# Designing a nanobody against a DUF86 domain-containing protein

The target is a DUF86 domain-containing protein from Flavobacteriales, or possibly one domain of it.

Target sequence: MKHNLGNLERINHILDAIEKIEIITENISMETFNSNMEKYLSVERLLEIIGEAANHISEEVLYDEDNSTPWKLIIGLRNILSHEYFRVDSKTIYQLATKDIVPLKKEILRIKNKLENN

Starting nanobody, numbered sequentially rather than by an antibody scheme: EVQLLESGGGLVQPGGSLRLSCAASGFFDYLLQMSWVRQAPGKGPEWVSGISYDGGSTYYADSVKGRFTISRDNSKNTLYLQMNSLRAEDTAVYYCAKGLRLYSAFLEIYRGQGTLVTVSS

In silico complex, binder last:
Amino acid sequence: MKHNLGNLERINHILDAIEKIEIITENISMETFNSNMEKYLSVERLLEIIGEAANHISEEVLYDEDNSTPWKLIIGLRNILSHEYFRVDSKTIYQLATKDIVPLKKEILRIKNKLENN
Amino acid sequence: EVQLLESGGGLVQPGGSLRLSCAASGFFDYLLQMSWVRQAPGKGPEWVSGISYDGGSTYYADSVKGRFTISRDNSKNTLYLQMNSLRAEDTAVYYCAKGLRLYSAFLEIYRGQGTLVTVSS
């Protein structure tokens, strides 16, 4: 049985965080993002939430297919962002939020559809 | 505290070779990879190459693939970049960095002070 209500809830937390990141970064330049502490700190927190939620999803669900999604690194984001926050620059956060979030969202939606149809 | 110290930079003619070293000390997060990043005068930083913690996987930017080789010696906590067939466009300050690459972004956590490589006649 592939149904797992707890895994689906955590998948939805990730998707919600991604969608909030998309709203915050909509039509924003790197320069504007870098100068807006409220935006880049909010995105940092949302990336931490993604890592925390992913850490609570079973490996069976995350690794159901052999793919290139770097789940161990995504899960590790929380520790890195909370432990080394003073070393992480906003330009890198911008790149994560505007470019790397795209393939992650695609994978989360794939997993969500699979869990909902089983 | 994590410290990264690059060495081996210098002046070299086009077509020449140079080997950079990075001595690492301090605590390491097992999940972080080691990378070389370069910054040419007046330009933004460019990720050049990376290697997984265990040395099992190596990665290269297209601009250096086939010419540069990254390696590490875990017993000495040292990262290397062998640069062959150097071109003027490779002129830059080269930094050793420790961080994390997801898809396209390299989340740099630690960076050294850099070593200058100049390729010119």
């Amino acid at each position: 049985m592939k149904h797992n209500l707890g895994n689906l809830e955590r998948i939805n937390h990730i998707l919600d965080a991604i969608e909030k990141i998309e709203i915050i970064t909509e039509n924003i330049s790197m320069e504007t993002f870098n100068s807006n502490m409220e935006k880049y700190l909010s995105v940092e927190r949302l990336l931490e939430i993604i890592g925390e939620a992913a850490n609570h999803i079973s490996e069976e669900v995350l690794y159901d297919e052999d793919n290139s999604t770097p789940w161990k690194l995504i899960i590790g984001l929380r520790n890195i962002l909370s432990h080394e926050y003073f070393r992480v620059d906003s330009k890198t956060i911008y790149q994560l939020a505007t470019k790397d979030i795209v393939p992650l969202k695609k994978e989360i939606l794939r997993i969500k559809n699979k869990l909902e149809n089983n | 505290e994590v410290q990264l110290l690059e060495s081996g930079g210098g002046l070299v003619q086009p077509g020449g070779s140079l080997r950079l070293s990075c001595a690492a000390s301090g605590f390491f997060d097992y999940l972080l990879q080691m990378s070389w990043v370069r910054q040419a005068p007046g330009k933004g930083p460019e990720w050049v190459s990376g290697i997984s913690y265990d040395g099992g996987s190596t990665y290269y930017a297209d601009s250096v693939k086939g010419r540069f080789t990254i390696s590490r010696d875990n017993s000495k906590n040292t990262l290397y970049l062998q640069m062959n067939s150097l071109r003027a466009e490779d002129t830059a300050v080269y930094y050793c960095a420790k961080g994390l690459r997801l898809y396209s972004a390299f989340l740099e956590i630690y960076r050294g002070q850099g070593t200058l490589v100049t390729v010119s006649s």

All structures and binding effects described here are computed predictions, not measurements.

## 1. Positions 104 and 110

Combining p.Ser104Lys and p.Tyr110Met in the binder's CDR3 loop gives a poorer predicted binder than the starting nanobody, which remains the parent, the design on which mutations are made. Neither docks reliably, so contacts cannot explain the difference.

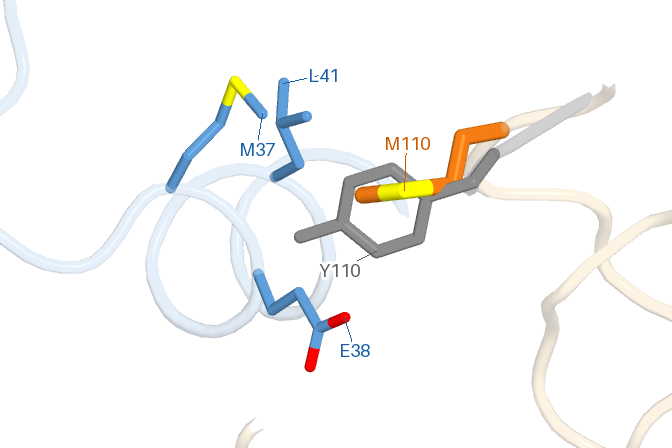
Close-up of p.Tyr110Met near target Met37, Glu38 and Leu41, with the parent laid onto the new pose (old side chain gray, new orange, target residues blue). Throughout, dashed lines are the polar contacts of just the one model drawn; the text goes by what most predictions agree on, which may be fewer bonds.

## 2. Position 102

The CDR3 mutation p.Leu102Val is inferior by the score and is dropped. Valine is shorter and branches nearer the backbone, but with both binding modes uncertain, no particular lost contact can be blamed.

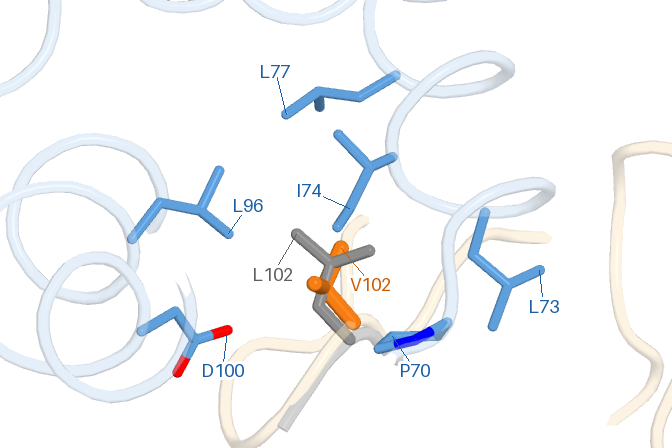
The p.Leu102Val site with target Leu73, Ile74, Leu77 and Leu96.

## 3. Position 107

With p.Leu107Thr in CDR3, the design is a poorer predicted binder, so leucine stays. The side chain becomes smaller and more polar, but neither design is placed well enough to show what it meets.

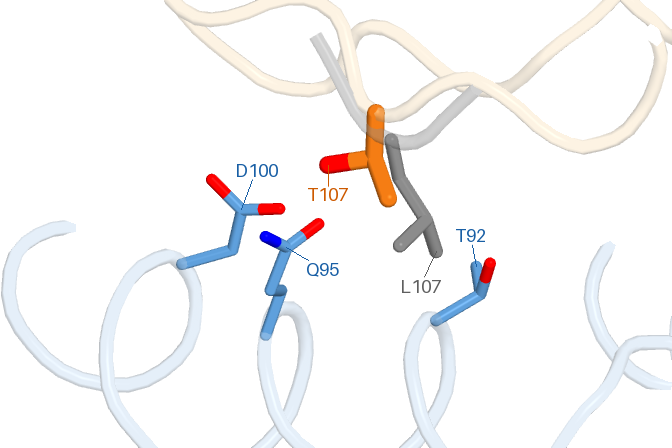
An overlay of p.Leu107Thr near target Thr92, Gln95 and Asp100.

## 4. Positions 101 and 103

Together, p.Arg101Phe and p.Tyr103Asn make a design that is inferior by the score, and both are discarded. CDR3 loses a positive charge and has a ring in a different place. Without a trustworthy complex, the cause stays open.

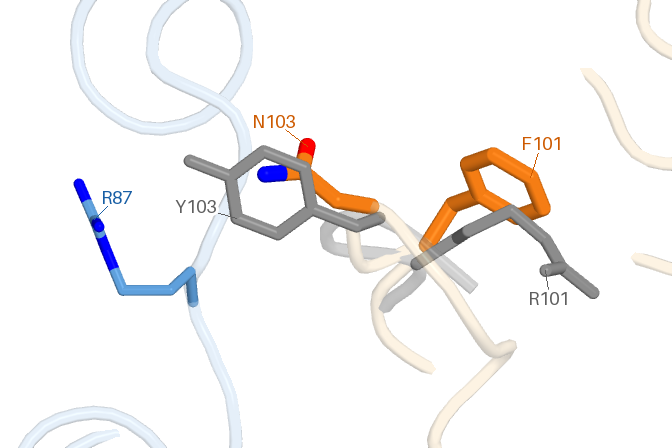
An overlay of p.Arg101Phe and p.Tyr103Asn with target Arg87.

## 5. Position 109

Introducing p.Ile109Asp yields a poorer predicted binder, leaving the parent unchanged. A hydrophobic CDR3 residue becomes acidic, but again there are no dependable contacts to compare.

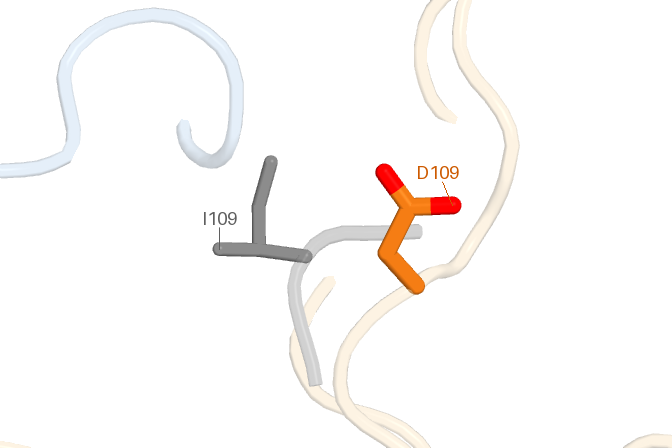
An overlay of p.Ile109Asp, with no target residue close enough to draw.

## 6. Positions 101 and 107

The pair p.Arg101Lys and p.Leu107Val gives a better predicted binder, which becomes the parent. Unlike the starting nanobody, it docks in a credible orientation. Binder Val107 sits against target Leu77, Val88, Thr92 and Leu96, while binder Lys101 only grazes target Leu73.

Valine plausibly suits this largely nonpolar patch by being more compact than leucine and lacking the hydroxyl of the threonine in design 3. However, that design still has Arg101, and the two mutations here arrive together, so neither can take the credit alone.

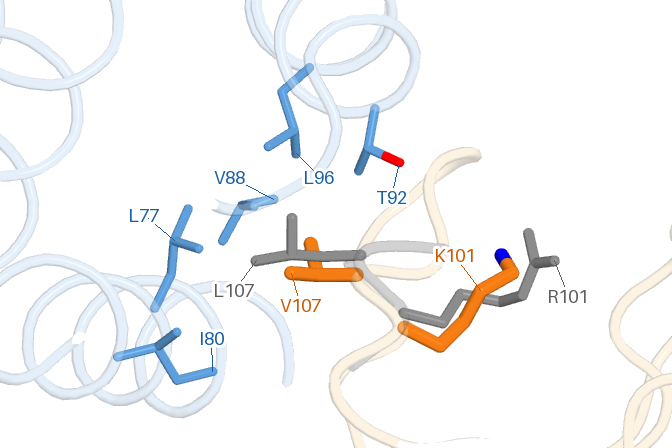
Mutations p.Leu107Val and p.Arg101Lys with target Leu77, Ile80, Val88, Thr92 and Leu96.

## 7. Position 33

In CDR1, p.Gln33Glu is inferior to the new parent by the score and is not kept. Binder Gln33 rests against target Leu73, whereas the mutant has no reliable placement. The side chains are nearly the same shape, which suggests that the cost comes from putting a charge beside a hydrophobic surface.

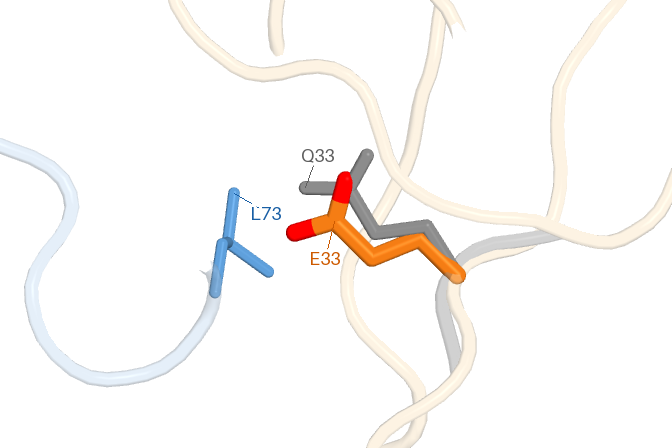
The p.Gln33Glu site beside target Leu73.

## 8. Position 102

The design carrying p.Leu102Asn is a far poorer predicted binder, so leucine is retained. Binder Leu102 nestles among target Leu73, Ile74 and Leu96, and with asparagine the docking becomes uncertain. Burying an amide here would probably strip away its water without offering hydrogen bonds in return.

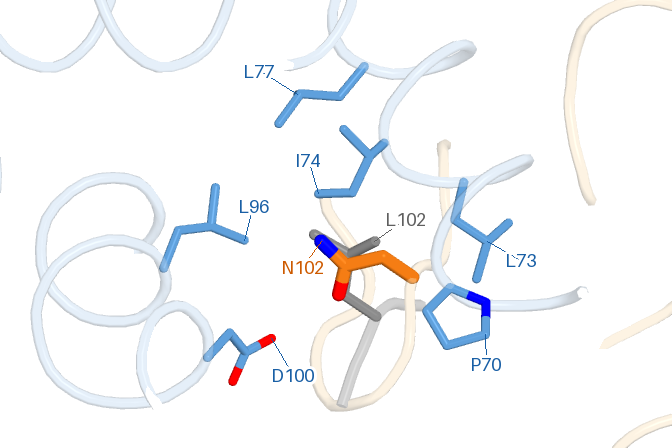
Mutation p.Leu102Asn laid onto the parent's pose, with target Leu73, Ile74, Leu77 and Leu96.

## 9. Position 104

After p.Ser104Phe, the design is comparable by the score, and the parent stands. Binder Ser104 makes side-chain and backbone hydrogen bonds with target Gln95 and Asp100. Phenylalanine keeps only the backbone bond to Asp100, but lies against target Lys99, Asp100 and Pro103. The added packing may offset the lost polar bonds.

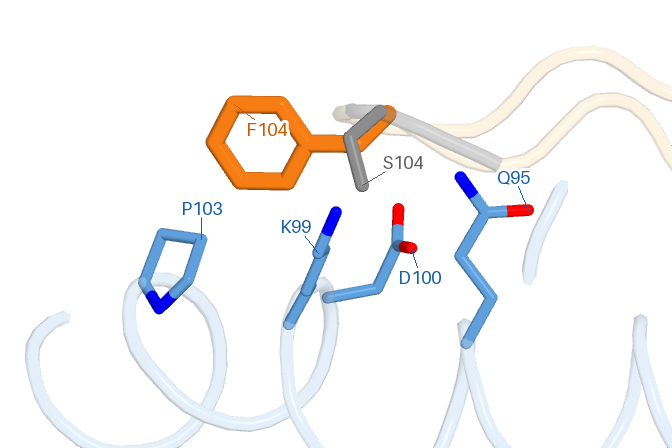
The p.Ser104Phe site with target Gln95, Lys99, Asp100 and Pro103.

## 10. Position 103

Mutation p.Tyr103Trp produces a roughly equivalent predicted binder and is not adopted. Binder Tyr103 contacts target Pro70, Asp100, Pro103 and Leu104, with a backbone hydrogen bond to Asp100. Tryptophan keeps that packing and also reaches target Thr69 and Ile74, but loses the bond. Touching more of the target does not necessarily improve a design.

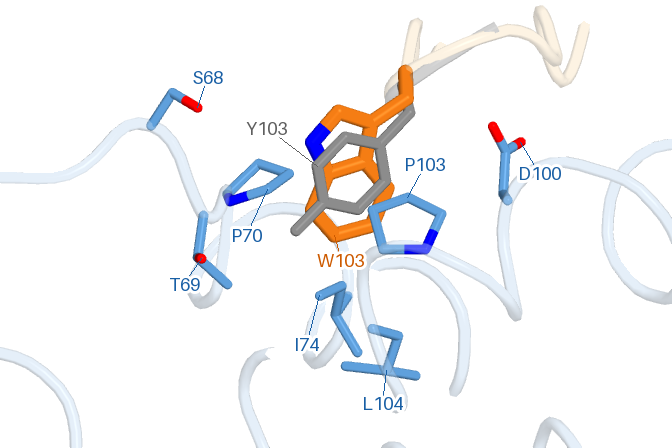
The p.Tyr103Trp site with target Thr69, Pro70, Ile74, Asp100, Pro103 and Leu104.

## 11. Position 107

By the score, p.Val107Pro is far inferior, and valine stays. The parent's contacts with target Leu77, Val88, Thr92 and Leu96 give way to an ill-defined complex. Proline is also small and nonpolar, so the likelier problem is that its ring restricts the backbone and reshapes the loop here.

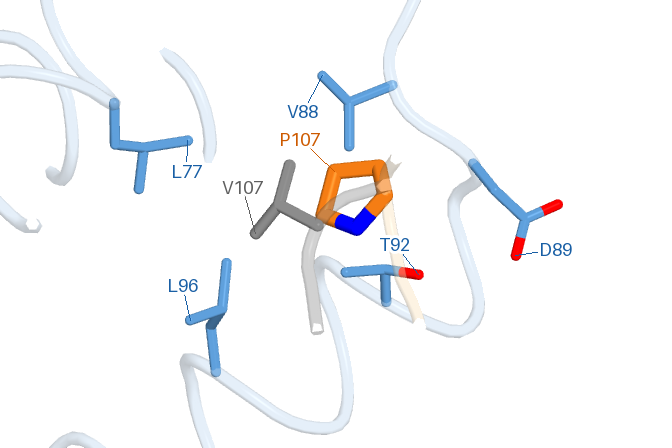
Mutation p.Val107Pro laid onto the parent's pose, with target Leu77, Val88, Thr92 and Leu96.

## 12. Positions 100 and 104

Pairing p.Leu100Ile with p.Ser104Gly in CDR3 makes a much poorer predicted binder, and neither is carried forward. In the parent, Leu100 lies against target Leu73, Gly76, Leu77 and Ile80, and Ser104 hydrogen-bonds to target Gln95 and Asp100. The mutant cannot be placed with confidence. Isoleucine's branching might fit the helical surface badly, or glycine might loosen the loop, but the two effects cannot be separated.

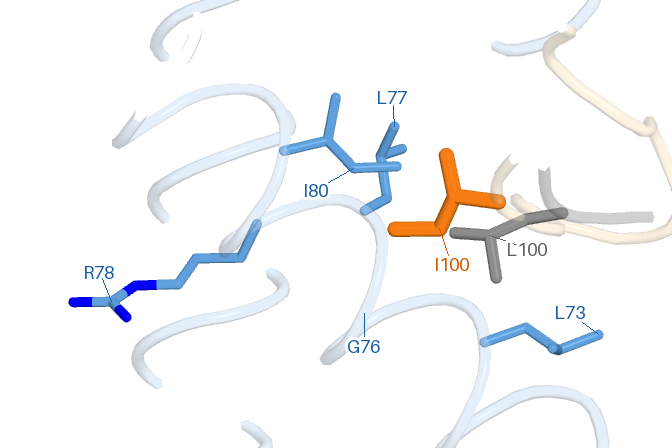
Mutation p.Leu100Ile laid onto the parent's pose, with target Leu73, Gly76, Leu77 and Ile80.

## 13. Position 103

With p.Tyr103His, the design is far inferior by the score and is set aside. Tyrosine covers target Pro70, Asp100, Pro103 and Leu104, while the histidine design finds no convincing binding mode. Histidine is smaller and more polar than the tolerated tryptophan, though the contacts do not establish why it fares so badly. An aromatic ring alone is apparently not enough.

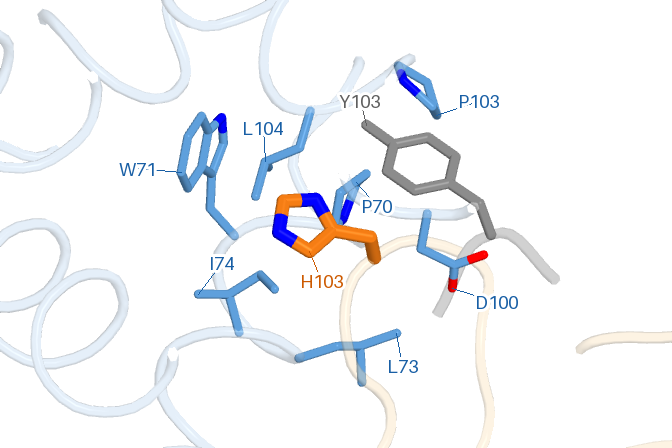
Mutation p.Tyr103His laid onto the parent's pose, with target Pro70, Asp100, Pro103 and Leu104.

## 14. Position 102

Mutation p.Leu102Phe is superior by the score and defines a new parent. Binder Phe102 keeps leucine's contacts with target Leu73, Ile74 and Leu96 and adds Leu77. Nearby, binder Leu100 loses touch with target Gly76, and binder Val107 with target Leu96.

The larger ring probably fills this hydrophobic patch more completely. That reading agrees with the poorer predictions for the smaller valine, tried in the starting nanobody, and for the polar asparagine.

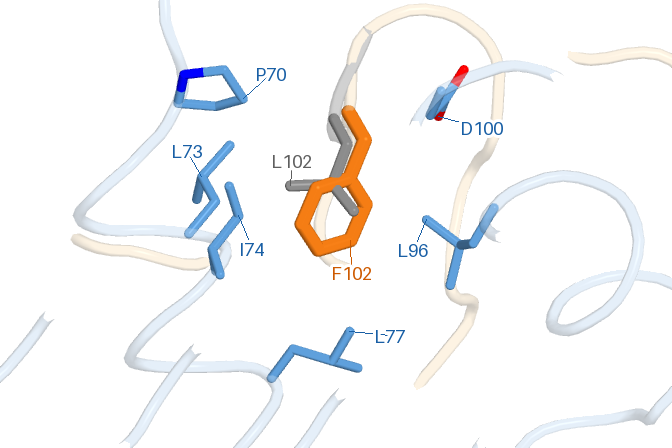
The p.Leu102Phe site with target Leu73, Ile74, Leu77 and Leu96.

## 15. Position 103

Making p.Tyr103Pro gives a better predicted binder, which takes over as parent. Tyrosine's packing disappears, as do its backbone hydrogen bond to target Asp100 and the hydrogen bond it makes to target Thr69 in design 14. Proline merely brushes Asp100. Meanwhile, binder Phe102 gains contact with target Asp100, and binder Ser104 meets target Lys99 while losing its bonds to Gln95.

Proline's own contacts do not explain the gain. It may hold CDR3 in a shape that presents its neighbors well. On that view, tyrosine and tryptophan contribute broad packing and proline a useful constraint, while histidine, like the asparagine in design 4, offers neither.

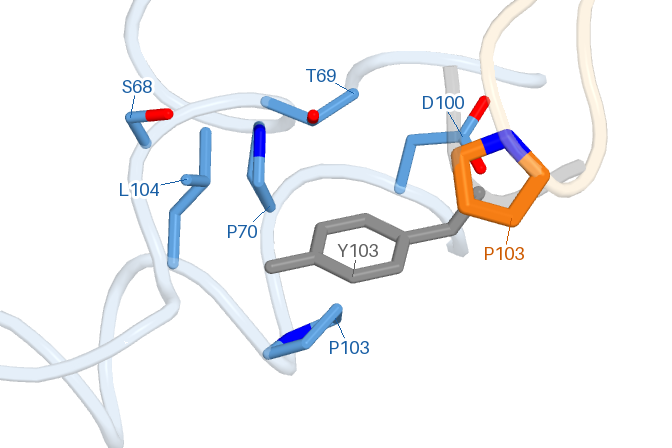
The p.Tyr103Pro site with target Thr69, Pro70, Asp100, Pro103 and Leu104.

## 16. Positions 28 and 53

The design combining p.Phe28Thr in CDR1 with p.Tyr53His in CDR2 is superior by the score, and both mutations are kept. Neither position touches the target consistently, before or after. Contacts therefore do not account for the improvement, and it cannot be assigned to either mutation.

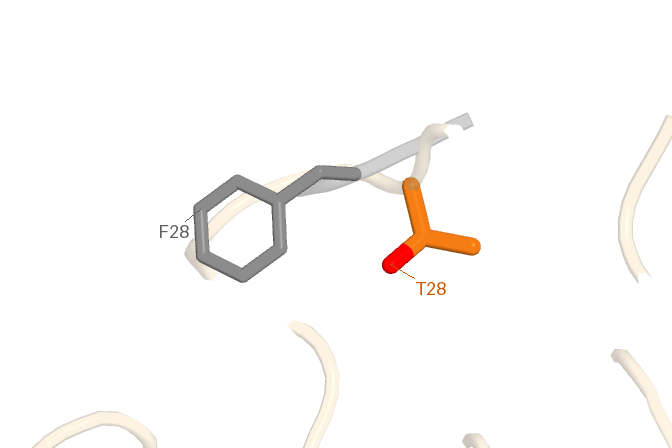
The p.Phe28Thr site, with no target residue close enough to draw.

## What this target wants from a binder

Design 16 is the best overall, carrying p.Phe28Thr, p.Tyr53His, p.Arg101Lys, p.Leu102Phe, p.Tyr103Pro and p.Leu107Val. It is a far better predicted binder than the starting nanobody, although its interface is modelled with only moderate confidence.

Final sequence: EVQLLESGGGLVQPGGSLRLSCAASGFTDYLLQMSWVRQAPGKGPEWVSGISHDGGSTYYADSVKGRFTISRDNSKNTLYLQMNSLRAEDTAVYYCAKGLKFPSAFVEIYRGQGTLVTVSS

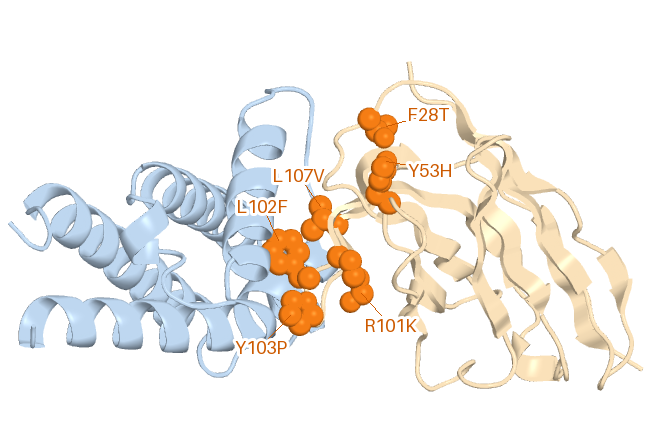
The whole final complex, with the target pale blue, the binder pale orange and side chains that differ from the start as orange spheres.

The predictions favor a CDR3 that lays hydrophobic side chains across the target's mostly helical surface. Binder Leu100 covers target Leu73, Leu77 and Ile80. Position 102 does best with a large nonpolar ring, reaching target Leu73, Ile74, Leu77, Leu96 and Asp100. Compact Val107 meets target Leu77, Val88 and, once again, Leu96. Binder Ile109 extends the interface to target Ile80 and Phe86, and Leu31 of CDR1 adds target Lys72 and Leu73.

The polar anchor is target Asp100, which forms backbone hydrogen bonds with binder Ser104 and Ala105. Serine and phenylalanine fare similarly at binder position 104, while proline is favored at 103, perhaps for loop shape.

The predictions disfavor a smaller or polar residue at binder position 102, histidine at 103, proline or threonine at 107, acidic residues at 33 or 109, and isoleucine at 100 combined with glycine at 104.